Biochemist: The target is a permuted papain-like amidase of the YaeF/Yiix C92 family, from Gammaproteobacteria.

Target sequence: MNSLCRWALTALLCMGLAITAYEGRQPQALPTLPGQRLSPSSLAVGDWLFRLGTSTDSRIVEQVSGSRFSHVGMVVATTPTVLIVHATTDDDPAHPNQVLLTPLDEFLKPDMARHFAVARPTFLNPEQKERIAQYLKSTLGRTFVLEPRDKPHLYCTTLLAEAIATQLPSFAPRWTSLDVPVFRGDYLFPQAFADYPGLEWIYRQ

Starting nanobody, numbered sequentially: QVQLVESGGGLVQAGGSLRLSCAASGFTLSSAFAAWYRQAPGKEREWVAAIYQRGNYIKYADSVKGRFTISRDNAKNTVYLQMNSLKPEDTAVYYCYVIYRGDYWGQGTQVTVSA

Predicted structure:
């Protein structure tokens, strides 16, 4: 088991000193966008799916980093059902710590996603999105590795950045410098994707 | 390398049944997404049924619900499509499709349903 890739970043953010899980915070009380329920038919290949996990560590990531999300994946198919590729740790207990292909319903199950959003990059054309999707499918099963920018790494954001760079070398989401025990160096958070210019928001909680 | 071989097609009268098989080699099917598609002459390829690697996620096209059943036998590394109550409009070439470190298509097997 690669506990450092999975637990170290999460535990470190949880130990951002005396941060406890906050019951009663108001993110769920924010104004609801039109189309409260996500329609799977509104999704397209190339869409970015963001989620915030239900664990205490996901809530602390949100509080410490200012990030609304702990995880991101990309739609690679819409038939026969919406399928997402993402580098993850424990979405499928039989296949931990690897790049997975996950149906939409499983990606957004309540025990995996307390909060989610969908963005559509407008700076990529359909042919680029299809080639990125094919790249992502070729990465299935690669090992999840949570390491700083200057070391070999593969996690949710860096997988997508790698794939997008095959079609748009100028793609440059902002890396965040961390200087905390165990995690020194630059890391790429899901918020860097959510803040990237040129997104059309398909769904936002 | 990854190979998918469909079998079990043929000629059958309306109301009859066929069982299609998709034998996989070069990978373990239990860790893959698998589906059946079909293409009738002059029409676009359409999906028919899908099964996700965990075995509990199964979907069917509306046109075949209640008549077709997708299943998987991991010991034989094979995906099946049991087709019951066949209709002339089910006539098509049936293709196995798998996503496993890329996506792959079989060569197809002809199903012909006579009135």
């Amino acid at each position: 088991m690669n506990s450092l890739c999975r637990w170290a970043l999460t535990a470190l953010l949880c130990m951002g000193l005396a941060i406890t899980a906050y019951e009663g915070r108001q993110p769920q009380a924010l104004p609801t966008l039109p189309g409260q329920r996500l329609s799977p038919s509104s999704l397209a290949v190339g869409d970015w799916l963001f989620r915030l996990g239900t664990s205490t560590d996901s809530r602390i990531v949100e509080q410490v980093s200012g990030s609304r999300f702990s995880h991101v994946g990309m739609v690679v198919a819409t038939t026969p059902t919406v399928l997402i590729v993402h580098a993850t740790t424990d979405d499928d207990p039989a296949h931990p710590n690897q790049v997975l292909l996950t149906p939409l319903d499983e990606f957004l199950k309540p025990d995996m996603a307390r909060h989610f959003a969908v963005a559509r990059p407008t700076f990529l054309n359909p042919e680029q999105k299809e080639r990125i999707a094919q790249y992502l499918k070729s990465t299935l099963g690669r090992t999840f590795v949570l390491e700083p920018r200057d070391k070999p790494h593969l996690y949710c954001t860096t997988l997508l950045a790698e794939a997008i760079a095959t079609q748009l070398p100028s793609f440059a989401p902002r890396w965040t410098s961390l200087d905390v025990p165990v995690f020194r160096g630059d890391y790429l958070f899901p918020q860097a994707f959510a803040d990237y210019p040129g997104l059309e928001w398909i769904y936002r909680q | 390398q990854v190979q998918l071989v469909e079998s079990g097609g043929g000629l059958v009268q309306a109301g009859g049944s066929l069982r299609l098989s998709c034998a996989a080699s070069g990978f373990t099917l239990s860790s893959a997404f698998a589906a059946w598609y079909r293409q009738a002459p002059g029409k676009e390829r359409e999906w028919v049924a899908a099964i996700y690697q965990r075995g509990n996620y199964i979907k069917y096209a509306d046109s075949v619900k209640g008549r077709f059943t997708i299943s998987r036998d991991n010991a034989k590394n094979t995906v099946y499509l049991q087709m019951n109550s066949l209709k002339p409009e089910d006539t098509a070439v049936y293709y196995c499709y798998v996503i496993y470190r890329g996506d792959y298509w079989g060569q197809g097997t002809q199903v012909t349903v006579s009135a």

Structural biologist: All the structures and binding effects we discuss are computed predictions, not measurements.

Biochemist: The first trial changes binder arginine 101 to leucine in CDR3. The arginine rests against target Leu140 and hydrogen-bonds to its backbone. How does the variant compare with the starting design, our template?

Structural biologist: It is predicted to bind more weakly, so the template stays. No reliable pose emerges, but leucine's side chain cannot donate a hydrogen bond, which may matter here.

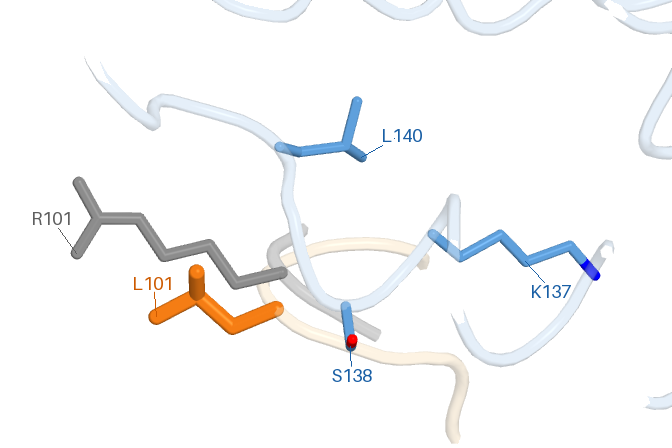
Binder arginine 101 to leucine near target Lys137, Ser138 and Leu140, with the old side chain gray, the new one orange and target residues blue. Dashes in these pictures mark polar contacts in a single prediction; some don't hold up in repeat predictions, and the text doesn't count them.

Biochemist: Next is tyrosine 52 to phenylalanine in CDR2. The tyrosine touches target Leu101 and Pro103 and hydrogen-bonds to the Leu101 backbone. The consequence?

Structural biologist: None is predicted, and we keep the template. Phenylalanine loses that bond and sits against target Leu83 and Pro103. Binder Tyr57 trades target Thr81 for Asp105 and Glu106, perhaps compensating.

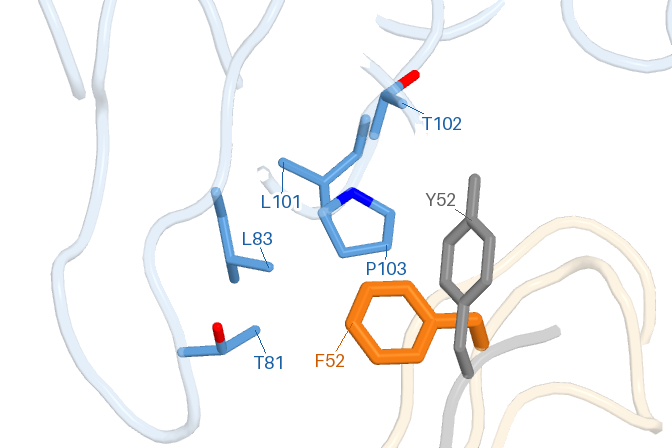
Tyrosine 52 to phenylalanine, with target Leu83, Leu101 and Pro103.

Biochemist: Tyr57, also in CDR2, contacts target Pro103 and hydrogen-bonds to Thr81. What does tyrosine 57 to tryptophan do?

Structural biologist: It strengthens predicted binding and becomes the template. Tryptophan spans target Thr81, Pro103 and Glu106 and hydrogen-bonds to Asp105, which also gains a salt bridge with binder Lys59. The broader ring probably covers this patch better.

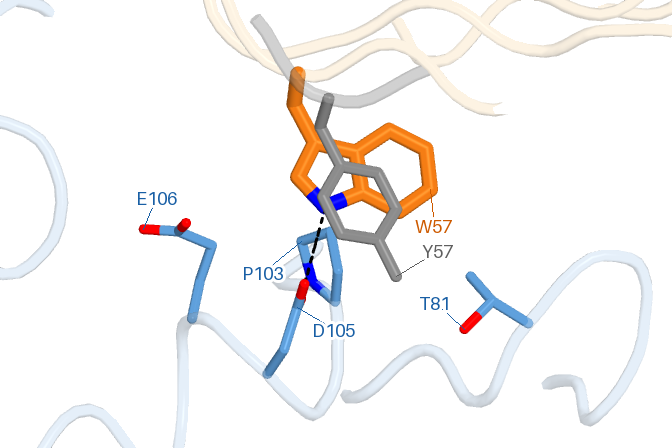
Tyrosine 57 to tryptophan, with target Thr81, Pro103, Asp105 and Glu106.

Biochemist: Now tyrosine 100 to aspartate with arginine 101 to lysine. Tyr100 grazes target Leu140, while Arg101 contacts Lys137, Ser138 and Leu140. Does the binder become less sticky?

Structural biologist: No, it is predicted to be stickier, and both mutations carry forward. Aspartate still only grazes target Leu140, and lysine keeps just its packing there. The contacts don't explain the gain, and neither mutation can take sole credit.

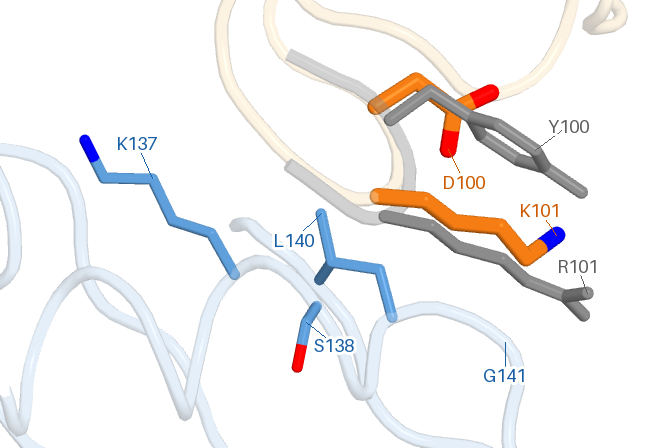
Tyrosine 100 to aspartate and arginine 101 to lysine, with target Lys137, Ser138 and Leu140.

Biochemist: With that lysine lying against target Leu140, how does lysine 101 to tryptophan compare?

Structural biologist: It is expected to bind far more weakly, and is dropped. There is no dependable pose to inspect. Together with the leucine result, this suggests the position prefers a flexible, positive side chain to a hydrophobic one.

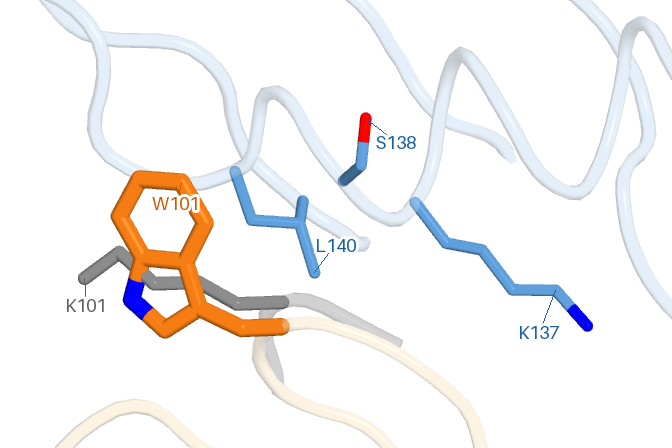
Lysine 101 to tryptophan, with target Lys137, Ser138 and Leu140.

Biochemist: Tyrosine 52 to phenylalanine returns on this template, where the tyrosine lies along target Leu101, Thr102 and Pro103 and bonds to the Leu101 backbone. Your short verdict?

Structural biologist: A steep predicted decline, so tyrosine stays. Phenylalanine still touches target Leu101 and Pro103, but lacks the hydroxyl for that bond. This time no new contacts appear elsewhere, which may be why a previously tolerated mutation becomes costly.

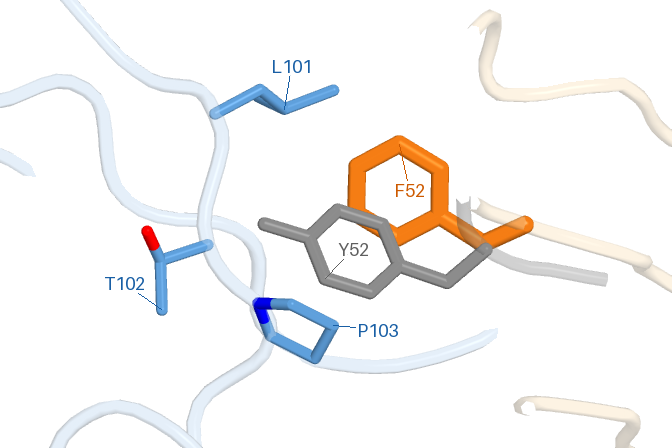
Tyrosine 52 to phenylalanine, with target Leu101, Thr102 and Pro103.

Biochemist: What does tyrosine 52 to phenylalanine do alongside glutamine 53 to asparagine? Tyr52 has those same contacts, and Gln53 hydrogen-bonds to target Asp92.

Structural biologist: The pair greatly weakens modelled binding and is set aside. Phenylalanine again lacks the backbone bond, and the shorter asparagine merely brushes target His95. Phenylalanine alone is already damaging, so asparagine's share is unclear.

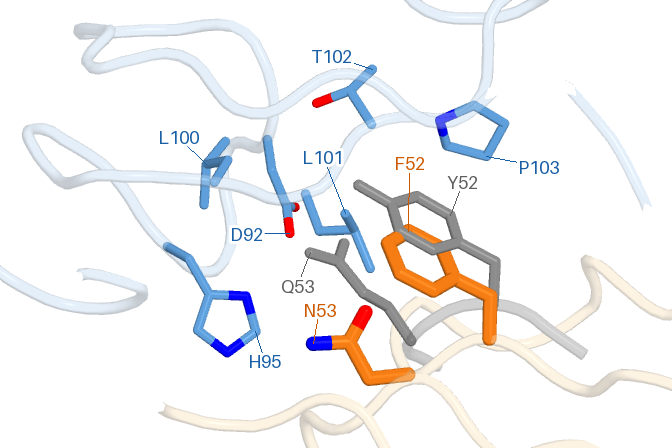
Tyrosine 52 to phenylalanine and glutamine 53 to asparagine, with target Asp92, His95, Leu101 and Pro103.

Biochemist: In CDR3, Gly102 shares a backbone hydrogen bond with target Lys137. Is the binder less sticky with glycine 102 to serine?

Structural biologist: No, it is predicted to be about equally sticky, and the template stands. Serine makes no lasting contact, but binder Lys101 gains a backbone bond with target Ser138, possibly offsetting the loss.

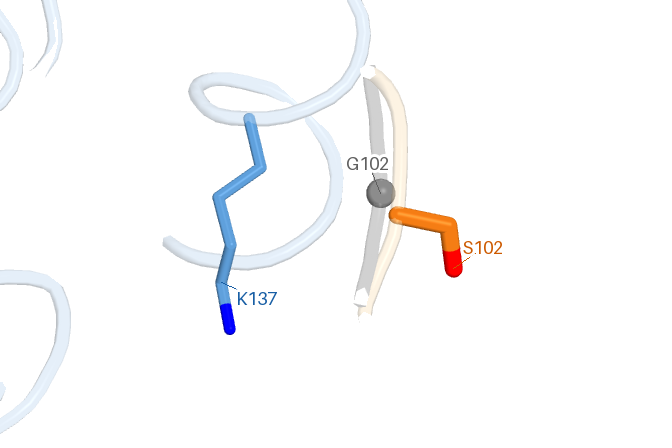
Glycine 102 to serine, with target Lys137.

Biochemist: Take arginine 54 to leucine with aspartate 100 to phenylalanine. In this template Arg54, in CDR2, has no stable contact, and Asp100 skims target Leu140. How does the variant bind?

Structural biologist: More weakly, by prediction, so neither is kept. Leucine finds no partner and phenylalanine only skims Leu140, so contacts offer no explanation. Losing a positive charge near target Asp92 and Glu106, or exposing greasy side chains, might contribute.

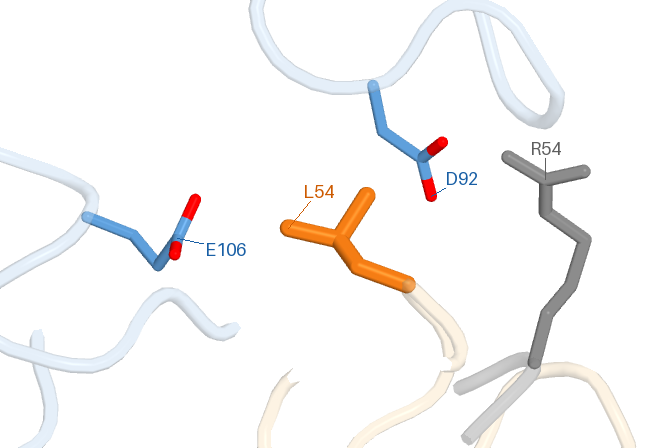
Arginine 54 to leucine, with target Asp92 and Glu106 and the old binder laid onto the new pose.

Biochemist: Next come serine 31 to alanine in CDR1 and tyrosine 52 to serine. Ser31 touches target His95, and Tyr52 holds the Leu101 to Pro103 stretch. In a word?

Structural biologist: Decline, in the predictions, and the template remains. Neither new residue keeps steady contact, although binder Ala50 now meets target Pro80. Serine is probably too short to reach the Leu101 backbone, but the two effects cannot be separated.

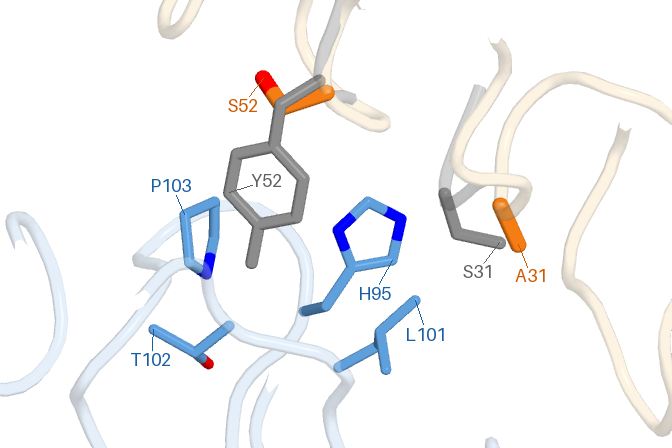
Serine 31 to alanine and tyrosine 52 to serine, with target His95, Leu101 and Pro103.

Biochemist: Asp103 in CDR3 forms a salt bridge with target Lys137 and a hydrogen bond with Gln134. What does aspartate 103 to glutamate do?

Structural biologist: It weakens predicted binding, so aspartate stays. Glutamate leans on Lys137 and retains the salt bridge, but loses Gln134. The charge is unchanged, so the extra length is the likely problem.

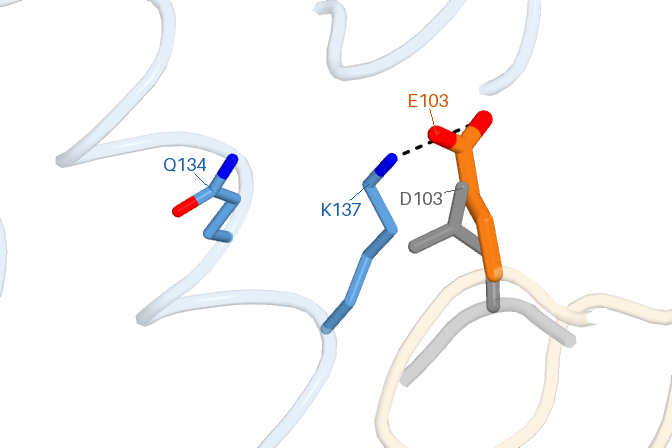
Aspartate 103 to glutamate, with target Gln134 and Lys137.

Biochemist: Trp57 covers target Thr81, Pro103, Asp105 and Glu106, hydrogen-bonding to Asp105. Does tryptophan 57 to tyrosine make the binder less sticky?

Structural biologist: Yes, less sticky as modelled, and we retain tryptophan. Tyrosine touches only Pro103 and Asp105, without the hydrogen bond, and binder Lys59 loses its salt bridge. That supports the case for the larger ring.

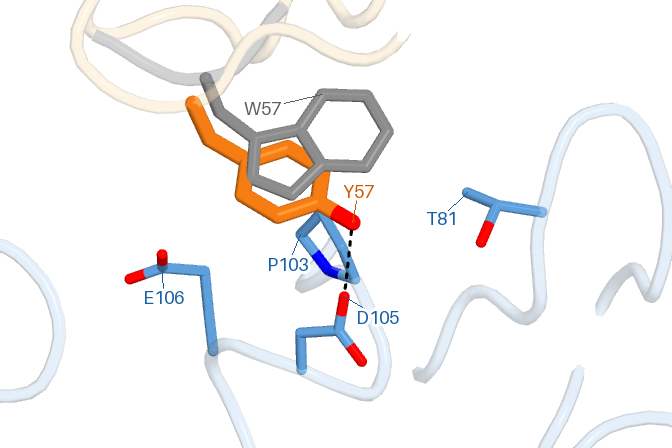
Tryptophan 57 to tyrosine, with target Thr81, Pro103, Asp105 and Glu106.

Biochemist: Consider phenylalanine 33 to leucine in CDR1 with tyrosine 52 to histidine. Phe33 contacts target Pro80, Thr81, Leu83 and Leu101, while Tyr52 still bonds to the Leu101 backbone. How does this compare?

Structural biologist: It is predicted to bind more tightly and becomes the template. Leucine keeps target Pro80 and Leu83, and histidine preserves the backbone bond and touches Pro103. Binder Ala32 gains contact with target Leu101, and Ala50 with Pro80, while framework Tyr37 hydrogen-bonds to target Thr79. The smaller pair may let neighbors settle closer, though neither mutation is tried alone.

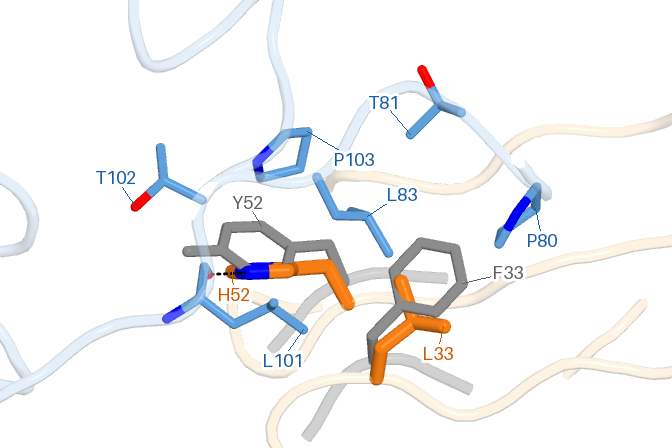
Phenylalanine 33 to leucine and tyrosine 52 to histidine, with target Pro80, Leu83, Leu101 and Pro103.

Biochemist: Now alanine 50 to valine and arginine 54 to lysine, both in CDR2. Ala50 touches target Pro80. Arg54 now contacts target Asp92, bonds to the Asp91 backbone and pairs with Glu106. One word?

Structural biologist: Improvement is the prediction, and both join the template. Valine stays on Pro80. Lysine keeps Asp92 and the Glu106 salt bridge, though it loses Asp91 and sits near the like-charged target Lys109. Binder Trp47 gains a hydrogen bond to the Pro80 backbone, and Leu33 reaches target Leu101. Snugger packing may explain it, but the credit cannot be divided.

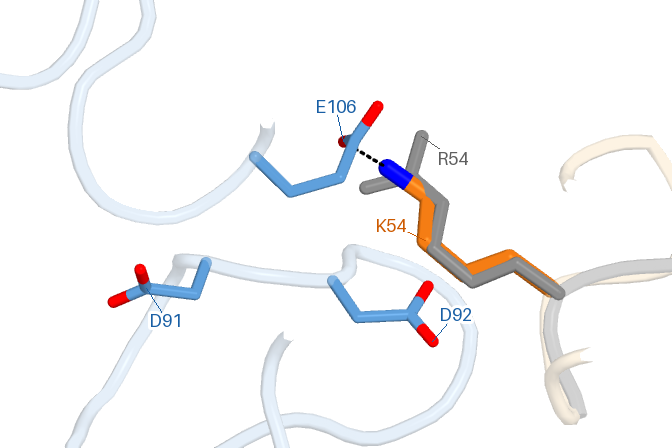
Arginine 54 to lysine, with target Asp91, Asp92 and Glu106.

Biochemist: In CDR3, Tyr97 only brushes target Lys137, and Asp100 brushes Leu140. What do tyrosine 97 to glutamine and aspartate 100 to histidine do?

Structural biologist: They weaken computed binding and are dropped. Glutamine grazes target Pro80, and histidine has no steady partner. Despite some new packing elsewhere, binder Ala32 loses target Leu101, Leu33 loses Pro80, and Gly102 loses its bond to Lys137. One or both original residues may support the interface indirectly.

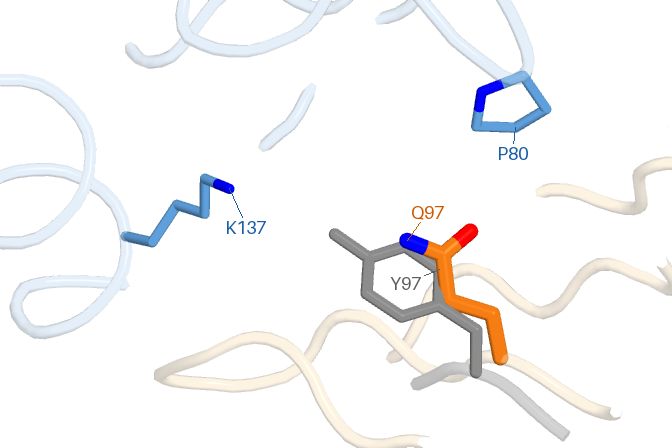
Tyrosine 97 to glutamine, with target Pro80 and Lys137.

Biochemist: Which design is best overall?

Structural biologist: The current template, carrying Leu33, Val50, His52, Lys54, Trp57, Asp100 and Lys101. It is predicted to bind far better than the starting design, with a confidently modelled interface.

Final sequence: QVQLVESGGGLVQAGGSLRLSCAASGFTLSSALAAWYRQAPGKEREWVAVIHQKGNWIKYADSVKGRFTISRDNAKNTVYLQMNSLKPEDTAVYYCYVIDKGDYWGQGTQVTVSA

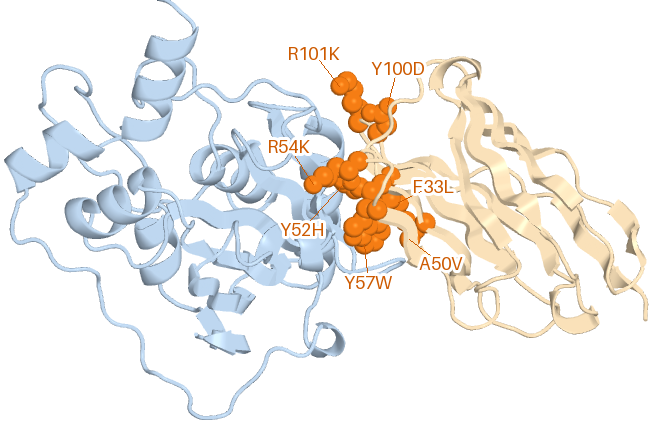
The final complex, with the target pale blue, the binder pale orange and side chains that differ from the start as orange spheres.

Biochemist: What does this target want from a binder?

Structural biologist: The predictions favor hydrophobic cover for target Pro80, Leu83 and Leu101, supplied by binder Ala32, Leu33, Trp47, Val50 and Ile99. They favor a ring at binder position 52 that hydrogen-bonds to the target Leu101 backbone, and tryptophan at 57 over target Pro103 and Asp105. Binder Lys54 and Lys59 complement target Glu106 and Asp105. In CDR3, they favor a flexible, positive residue at 101 beside target Leu140, and aspartate at 103 facing target Lys137.

They argue against leucine or tryptophan at binder position 101, phenylalanine at 52, a smaller ring at 57 and a longer acid at 103. Positions 97 and 100 also call for caution, despite their faint contact with the target.